Designing an antibody Fv against an HPr domain-containing protein

A proline at the very end of the target chain lies against the light chain of the starting antibody, beside a largely helical surface. The target is an HPr domain-containing protein from Desulfobulbaceae bacterium A2. All structures and binding effects here are computed predictions, not measurements.

Target: MREERCLTVCNARGVHCRVATCLKEIADAYPGTISLVTGDQEACCDSVLAVLGLGLERGVQVTVRAEGADVSKVLDAVSTLLAMEQDP

Starting Fv: VH: EVKLLESGPGLVAPSESLSITCTISGFSITDHSVSWIRQPPGKGLEWLGVISDDGETSFNSLFKSRLSITRDNSKSQVFLEMDSLQTDDTAMYYCAKNTEVDVLDYWGQGTSVTVSS VL: EIVMTQSPKFMSTSIGDRVNITCKATQNIYLWLTWYQQKPGQSPQALIFLANLRHTGVPARFTGSGSGTDFTLTINNVKSEDLADYFCLQSHEYPHTFGSGTKLEIK

A model of the two together, with the target as the first chain:
């Protein structure tokens, strides 16, 4: 199964190192794949450096792509993380 | 402001039934699941069951034969019913709101139920 | 159903210490584990969700780690207000199941 969601980054410092690390932890525990897409760039969530390289700031929209089992549940997890205003 | 408030009978005789009402404000019970949890005095938490946003229910297997969870969407209320109570059903009973990722982020204050003759 | 084995049952510690509490699942639950804190006389409150994300307002000295079957809650620099019972809950599949709990006492 493959699904996408458009999400807004709500953390005051954007997707910085702590957020990117938490994204990696979700991705590492998920048996499928998770990536972030902005414009022409795509980063696998299992790479902190790739995610940081997207330069996602507060208020920016990003597309999350997931492929595997239970895609709705993993997209809910990523949505929850990106919606947090405070660092995890 | 999210609030959940449990209201129950306090004292129940053995073999009788328990009915607890969870009165909810600050969110729609058609948008979020509501879970029931109990805690016997001095003991740990026991997950009893859930009613999902679509009205489907799931129950702890140890209690499934004597539990029922229903709701009234127009009153924003969720109901827990339990049959054939025994003294070891004495506990604090809680309702709690599930997030989309099944975190119980808001809990009621609980209602104490004592099963005694 | 999934059994959550939580340890230790009791822990006595001193202010400033580091405490580890563990939960082990009988099946892979991926990241679907939440840690709750219950202070005396209060309802439980969420501390850590999705195994390692701090819930709103939770101090940074609380950290969660693990995935799959082995999970740890770490409390660094224990403070007197950390006197509480701690519980894990798996939400990977119904029925959801709590660990048996850990009572943390402060010397």
């Amino acid at each position: 199964m493959r699904e996408e969601r458009c999400l807004t980054v709500c953390n005051a410092r954007g997707v910085h190192c702590r957020v990117a690390t938490c994204l990696k932890e979700i991705a590492d525990a998920y048996p499928g794949t998770i990536s972030l897409v902005t414009g022409d760039q795509e980063a696998c969530c299992d790479s902190v450096l790739a995610v940081l390289g997207l330069g996602l700031e507060r208020g920016v929209q990003v597309t999350v792509r997931a492929e595997g089992a239970d895609v709705s549940k993993v997209l809910d997890a990523v949505s929850t993380l990106l919606a947090m205003e405070q660092d995890p | 402001e999210v609030k959940l408030l449990e209201s129950g009978p306090g004292l129940v005789a053995p073999s009788e039934s328990l009915s607890i009402t969870c009165t909810i404000s600050g969110f729609s019970i058609t948008d979020h699941s509501v879970s029931w949890i109990r805690q016997p005095p001095g003991k740990g938490l026991e997950w009893l069951g859930v009613i999902s946003d679509d009205g489907e229910t799931s129950f702890n297997s140890l209690f499934k034969s004597r539990l029922s969870i229903t709701r009234d969407n127009s009153k924003s209320q969720v109901f827990l019913e339990m049959d054939s109570l025994q003294t070891d059903d004495t506990a604090m009973y809680y309702c709690a709101k599930n997030t989309e990722v099944d975190v119980l982020d808001y809990w009621g204050q609980g209602t104490s139920v004592t099963v005694s003759s | 159903e999934i059994v959550m084995t939580q340890s230790p049952k009791f822990m006595s510690t001193s202010i400033g210490d580091r405490v580890n509490i563990t939960c082990k699942a009988t099946q892979n639950i991926y990241l679907w584990l939440t840690w709750y804190q219950q202070k005396p006389g209060q309802s439980p409150q969420a501390l850590i969700f999705l195994a390692n994300l701090r819930h709103t307002g939770v101090p940074a000295r609380f950290t969660g780690s693990g995935s799959g079957t082995d999970f740890t809650l770490t409390i660094n620099n224990v403070k007197s207000e950390d006197l509480a019972d701690y519980f894990c809950l798996q939400s990977h599949e119904y029925p959801h199941t709590f660990g048996s709990g850990t009572k943390l006492e402060i010397k």

HC and LC denote the binder's heavy and light chains, each numbered sequentially. Every step edits the baseline, the best design so far.

Step 1. Problem: What does LC L31->M/T56->A/S91->R do? Solution: It gives a predicted loss and is dropped. In the baseline, LC L31 in CDR-L1 rests on target I26 and A29, LC T56 grazes target Q86, and LC S91 has a backbone hydrogen bond with target K73. The variant cannot be placed reliably, so contacts single out no cause.

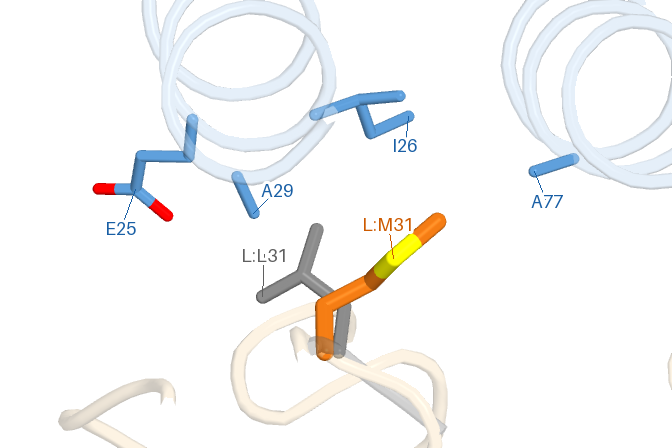
LC L31->M is overlaid on the earlier pose near target E25, I26, A29 and A77, with the old side chain gray, the new orange and the target blue. In every panel, a dashed line is a polar contact in that particular model; the text goes by what most predictions agree on, which may be fewer bonds.

Step 2. Problem: How does LC Y30->T/L31->S/L53->P fare? Solution: It scores below the baseline, which stands. Originally LC Y30 meets target P31, LC L31 covers target I26 and A29, and LC L53 in CDR-L2 nestles against target C22, L81 and P88. The new pose is uncertain, but shrinking all three side chains plausibly sacrifices packing.

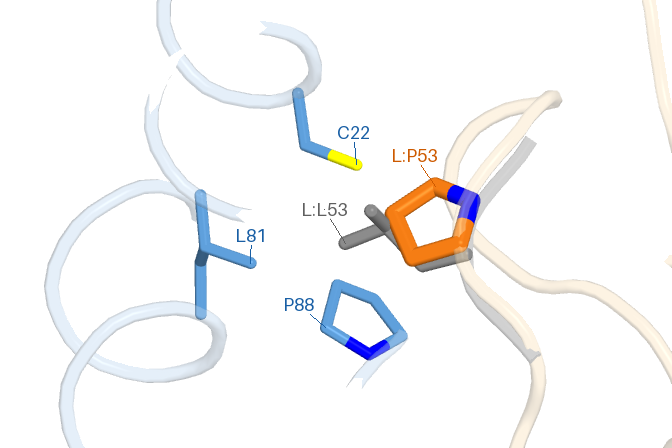
LC L53->P is overlaid on the earlier pose beside target C22, L81 and P88.

Step 3. Problem: What about LC L53->M alone? Solution: Predicted binding is stronger, and this becomes the baseline. Methionine keeps leucine's contacts with target C22, L81 and P88 and also reaches I26. Its longer, flexible side chain probably fits this nonpolar patch more fully.

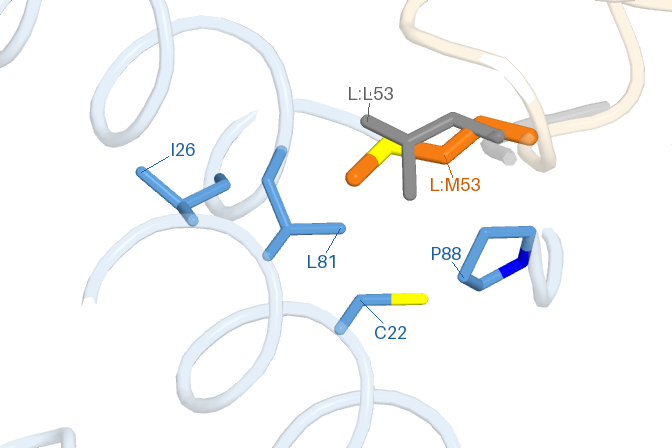
LC L53->M is shown with target C22, I26, L81 and P88.

Step 4. Problem: What follows from LC H92->D in CDR-L3? Solution: The result is a large predicted gain, and the edit is kept. The backbone hydrogen bond with target K73 remains, and aspartate adds a salt bridge to the same lysine. This pairing of opposite charges likely explains the gain.

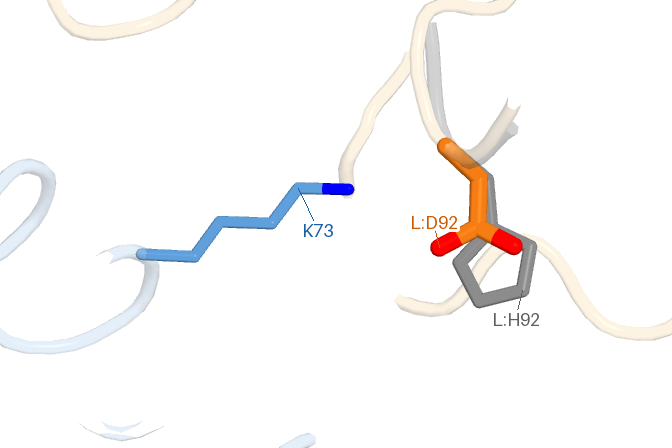
LC H92->D is shown beside target K73.

Step 5. Problem: How does the interface respond to LC L31->A? Solution: The calculation strongly disfavors it, so leucine stays. Where leucine lies against target I26 and A29, alanine only brushes A29. LC N52 gains packing against target E25, apparently too little to replace the missing hydrophobic contact.

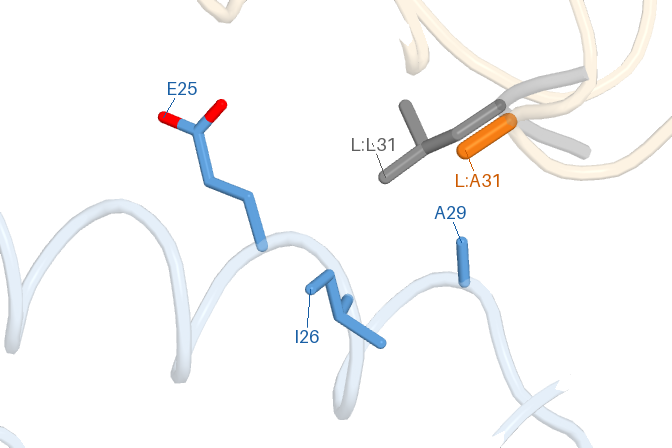
LC L31->A is shown with target E25, I26 and A29.

Step 6. Problem: Does LC D92->L help or hurt? Solution: It is expected to hurt greatly, and aspartate is retained. No dependable pose emerges, but leucine has no charge with which to bridge to target K73, a likely reason for the loss.

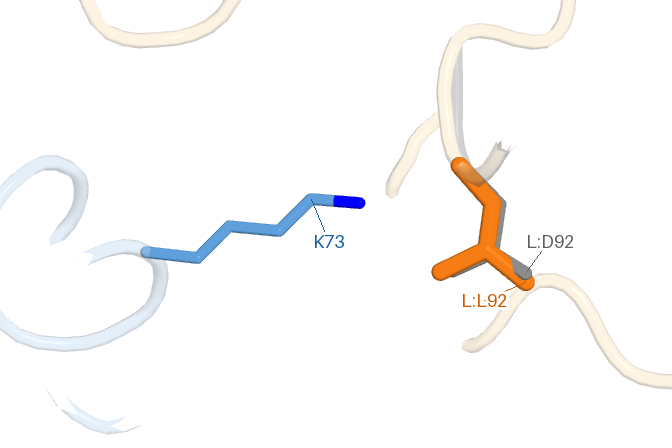
LC D92->L is overlaid on the earlier pose beside target K73.

Step 7. Problem: What happens with LC R54->W/S91->E? Solution: The pair scores far below the baseline and is discarded. Tryptophan removes a close approach of positive charges at target R18 and lies against R18 and P88, but gives up arginine's hydrogen bond to the P88 backbone. LC E91 forms a backbone hydrogen bond with target K73, which serine only grazes in this baseline, while LC N52 loses its backbone hydrogen bond with target R18. The lost bonds may outweigh the additions, though neither edit is isolated.

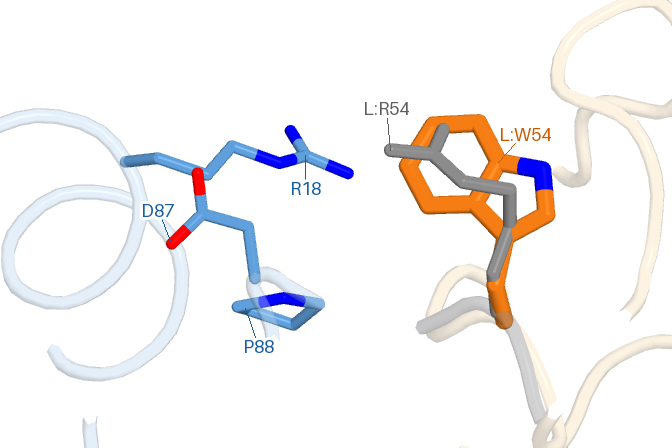
LC R54->W is shown with target R18, D87 and P88.

Step 8. Problem: What if LC M53->L restores the original residue? Solution: Predicted binding is much weaker, so methionine remains. Leucine touches target C22, L81 and P88 but misses I26, and LC Y30 loses contact with target A29. This mirrors step 3 and suggests that reaching I26 matters.

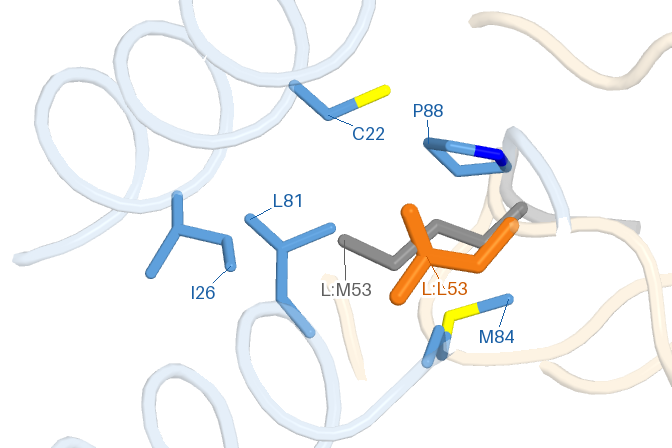
LC M53->L is shown with target C22, I26, L81, M84 and P88.

Step 9. Problem: How does LC M53->K compare? Solution: It brings a large predicted loss and is set aside. Lysine forms a salt bridge with target E25 but keeps only C22 of methionine's partners. The pose shifts, separating LC F49 from target T80 and breaking the hydrogen bonds of LC N52 with target R18 and LC R54 with target P88. A new charge pair seems poor compensation for disturbing the nonpolar patch.

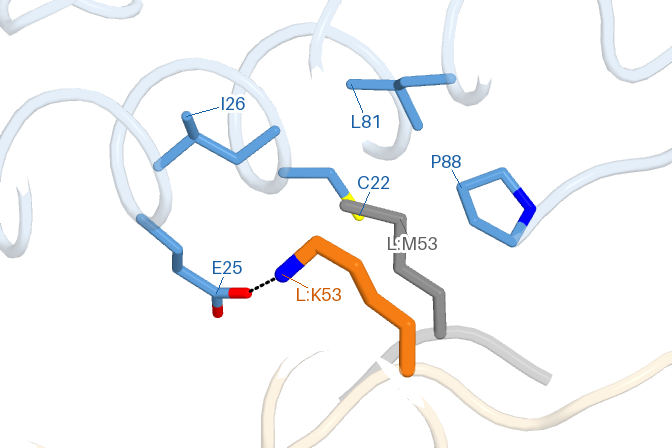
LC M53->K is shown with target C22, E25, I26, L81 and P88.

Step 10. Problem: Where does LC M53->L/D92->H/E93->S land? Solution: It scores far below the baseline, which is unchanged. Its placement is unresolved, but it reverses both edits that brought the target I26 contact and K73 salt bridge, which probably suffices. LC E93 has no stable target contact beforehand, and its share is unknown.

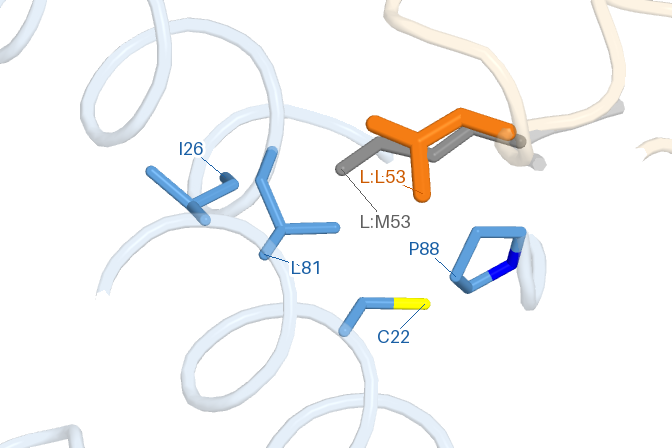
LC M53->L is shown with target C22, I26, L81 and P88.

Step 11. Problem: What is the effect of LC L50->Y in CDR-L2? Solution: It is heavily disfavored by the calculation and is not kept. Leucine sits against the small target residue A77, where a bulky ring may not fit. Without a trustworthy pose for the variant, crowding remains a guess.

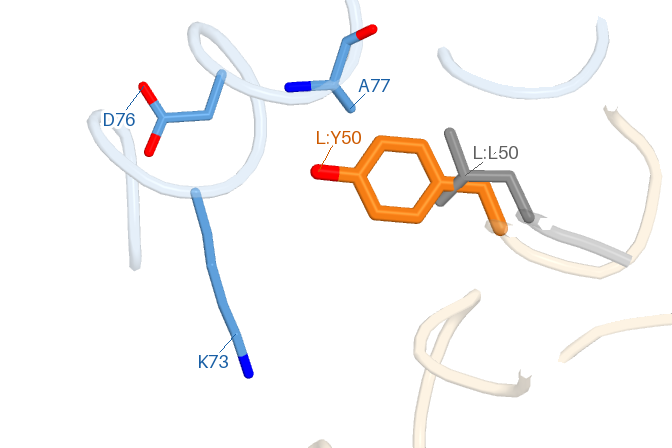
LC L50->Y is shown with target K73, D76 and A77.

Step 12. Problem: What comes of HC S58->Y/LC N52->S? Solution: The calculation favors the pair, and both enter the baseline. Like asparagine, LC S52 has a hydrogen bond to target E25 and a backbone hydrogen bond with target R18. HC position 58, in CDR-H2, makes no lasting target contact either way. The contacts do not explain this gain.

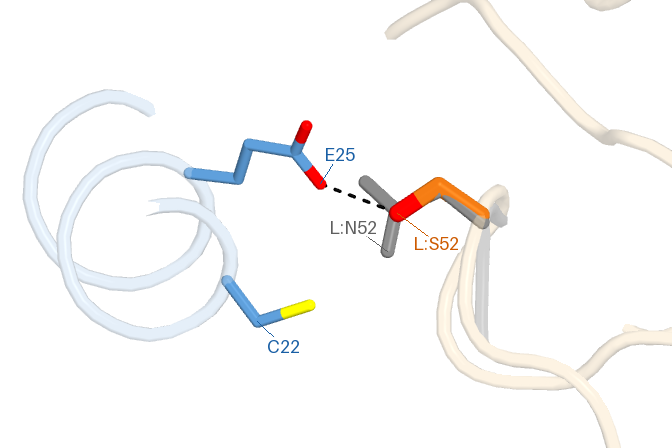
LC N52->S is shown with target C22 and E25.

Step 13. Problem: How does HC E100->Y/LC L31->I/LC S52->G perform? Solution: Predicted binding is far weaker, and none of the edits is adopted. Beforehand, HC E100 in CDR-H3 touches target D76, LC L31 meets target E25, I26 and A29, and LC S52 bonds with target R18 and E25. Glycine removes a hydroxyl and may loosen the loop, but with no reliable pose the cause stays open.

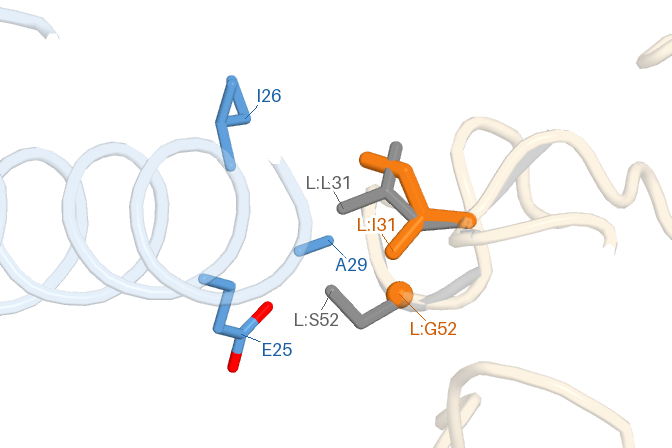
LC L31->I/S52->G is overlaid on the earlier pose near target E25, I26 and A29.

Step 14. Problem: What should we expect from LC F49->Y/S52->Q/R54->F? Solution: The predicted loss is large, and the baseline holds. The framework residue LC F49 normally lies against target T80 and M84, while LC S52 bonds with target R18 and E25. The variant's contacts are uncertain, but phenylalanine cannot supply arginine's side-chain hydrogen bonding. Losing the bond to target P88 may contribute, as in step 7.

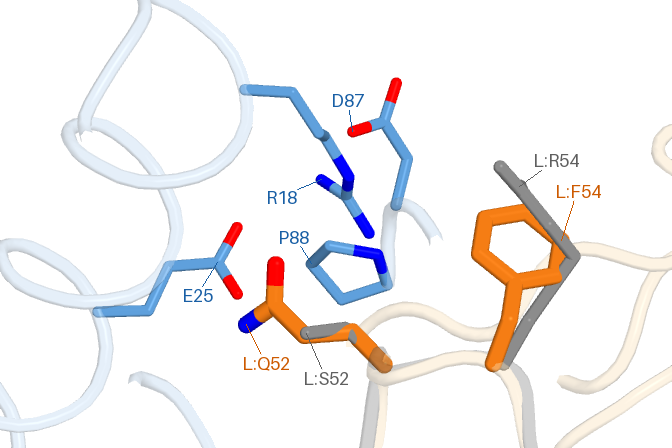
LC S52->Q/R54->F is overlaid on the earlier pose near target R18, E25, D87 and P88.

Step 15. Problem: What does LC W32->E do beside target K73? Solution: It is expected to hurt substantially, so tryptophan stays. The ring lies against the lysine, whereas glutamate hydrogen-bonds to target Y30 and forms no salt bridge. HC V101 also loses contact with target A77. A broad packing surface appears more useful here than a negative charge.

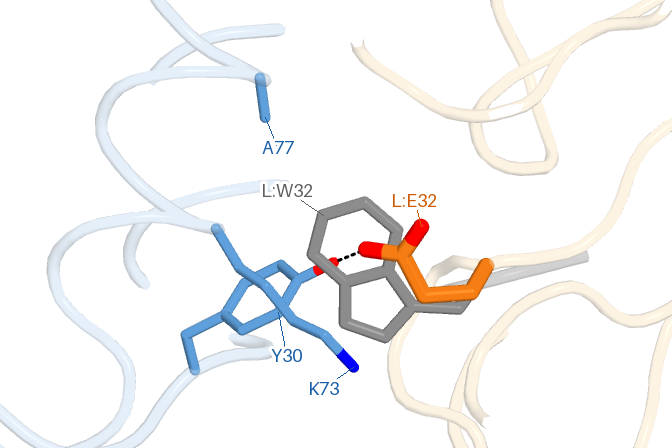
LC W32->E is shown with target Y30, K73 and A77.

Step 16. Problem: How does HC S52->T/LC L31->I/LC H55->Q fare? Solution: It scores above the baseline and replaces it. Isoleucine keeps target I26 and A29 but leaves E25, and LC T56 settles against target Q86. The other two edited positions have no steady contact before or after, so credit cannot be assigned. Isoleucine is evidently tolerated here, suggesting that the loss in step 13 involves its companion edits.

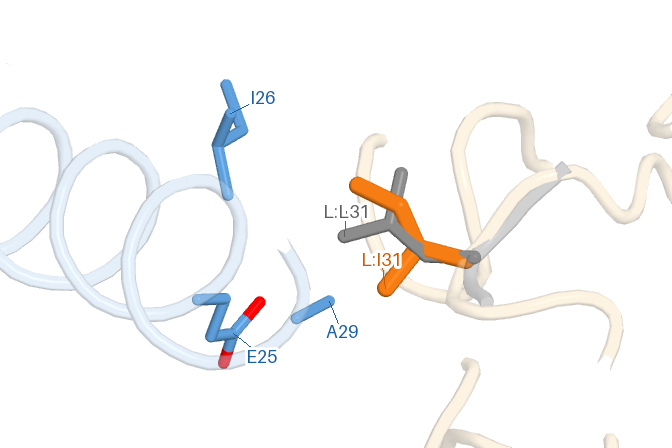
LC L31->I is shown with target E25, I26 and A29.

The best design is that of step 16, carrying HC S52->T/S58->Y and LC L31->I/N52->S/L53->M/H55->Q/H92->D. It scores far above the start, and its interface is modelled with confidence.

Final Fv: VH: EVKLLESGPGLVAPSESLSITCTISGFSITDHSVSWIRQPPGKGLEWLGVITDDGETYFNSLFKSRLSITRDNSKSQVFLEMDSLQTDDTAMYYCAKNTEVDVLDYWGQGTSVTVSS VL: EIVMTQSPKFMSTSIGDRVNITCKATQNIYIWLTWYQQKPGQSPQALIFLASMRQTGVPARFTGSGSGTDFTLTINNVKSEDLADYFCLQSDEYPHTFGSGTKLEIK

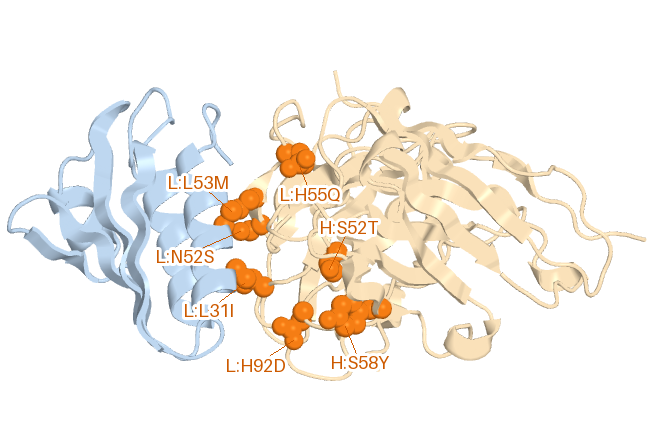
The final complex shows the target in pale blue and the binder in pale orange, with side chains that differ from the start as orange spheres.

What, then, does this target want? The predictions most clearly favor aspartate at LC 92, paired with target K73, and methionine at LC 53, reaching target C22, I26 and P88. They also favor a sizeable aliphatic residue at LC 31 against target I26 and A29, tryptophan at LC 32 against target K73, and leucine at LC 50 against target A77. The favored designs keep a small hydrogen-bonding residue at LC 52, arginine at LC 54, and nonpolar packing from LC F49 and HC V101 around target T80, though no single edit tests these.

The predictions argue against alanine at LC 31, tyrosine at LC 50, leucine at LC 53 and removing the charge at LC 92. They also disfavor trading packing for charge at LC 32 or LC 53, even with an opposite charge nearby on the target.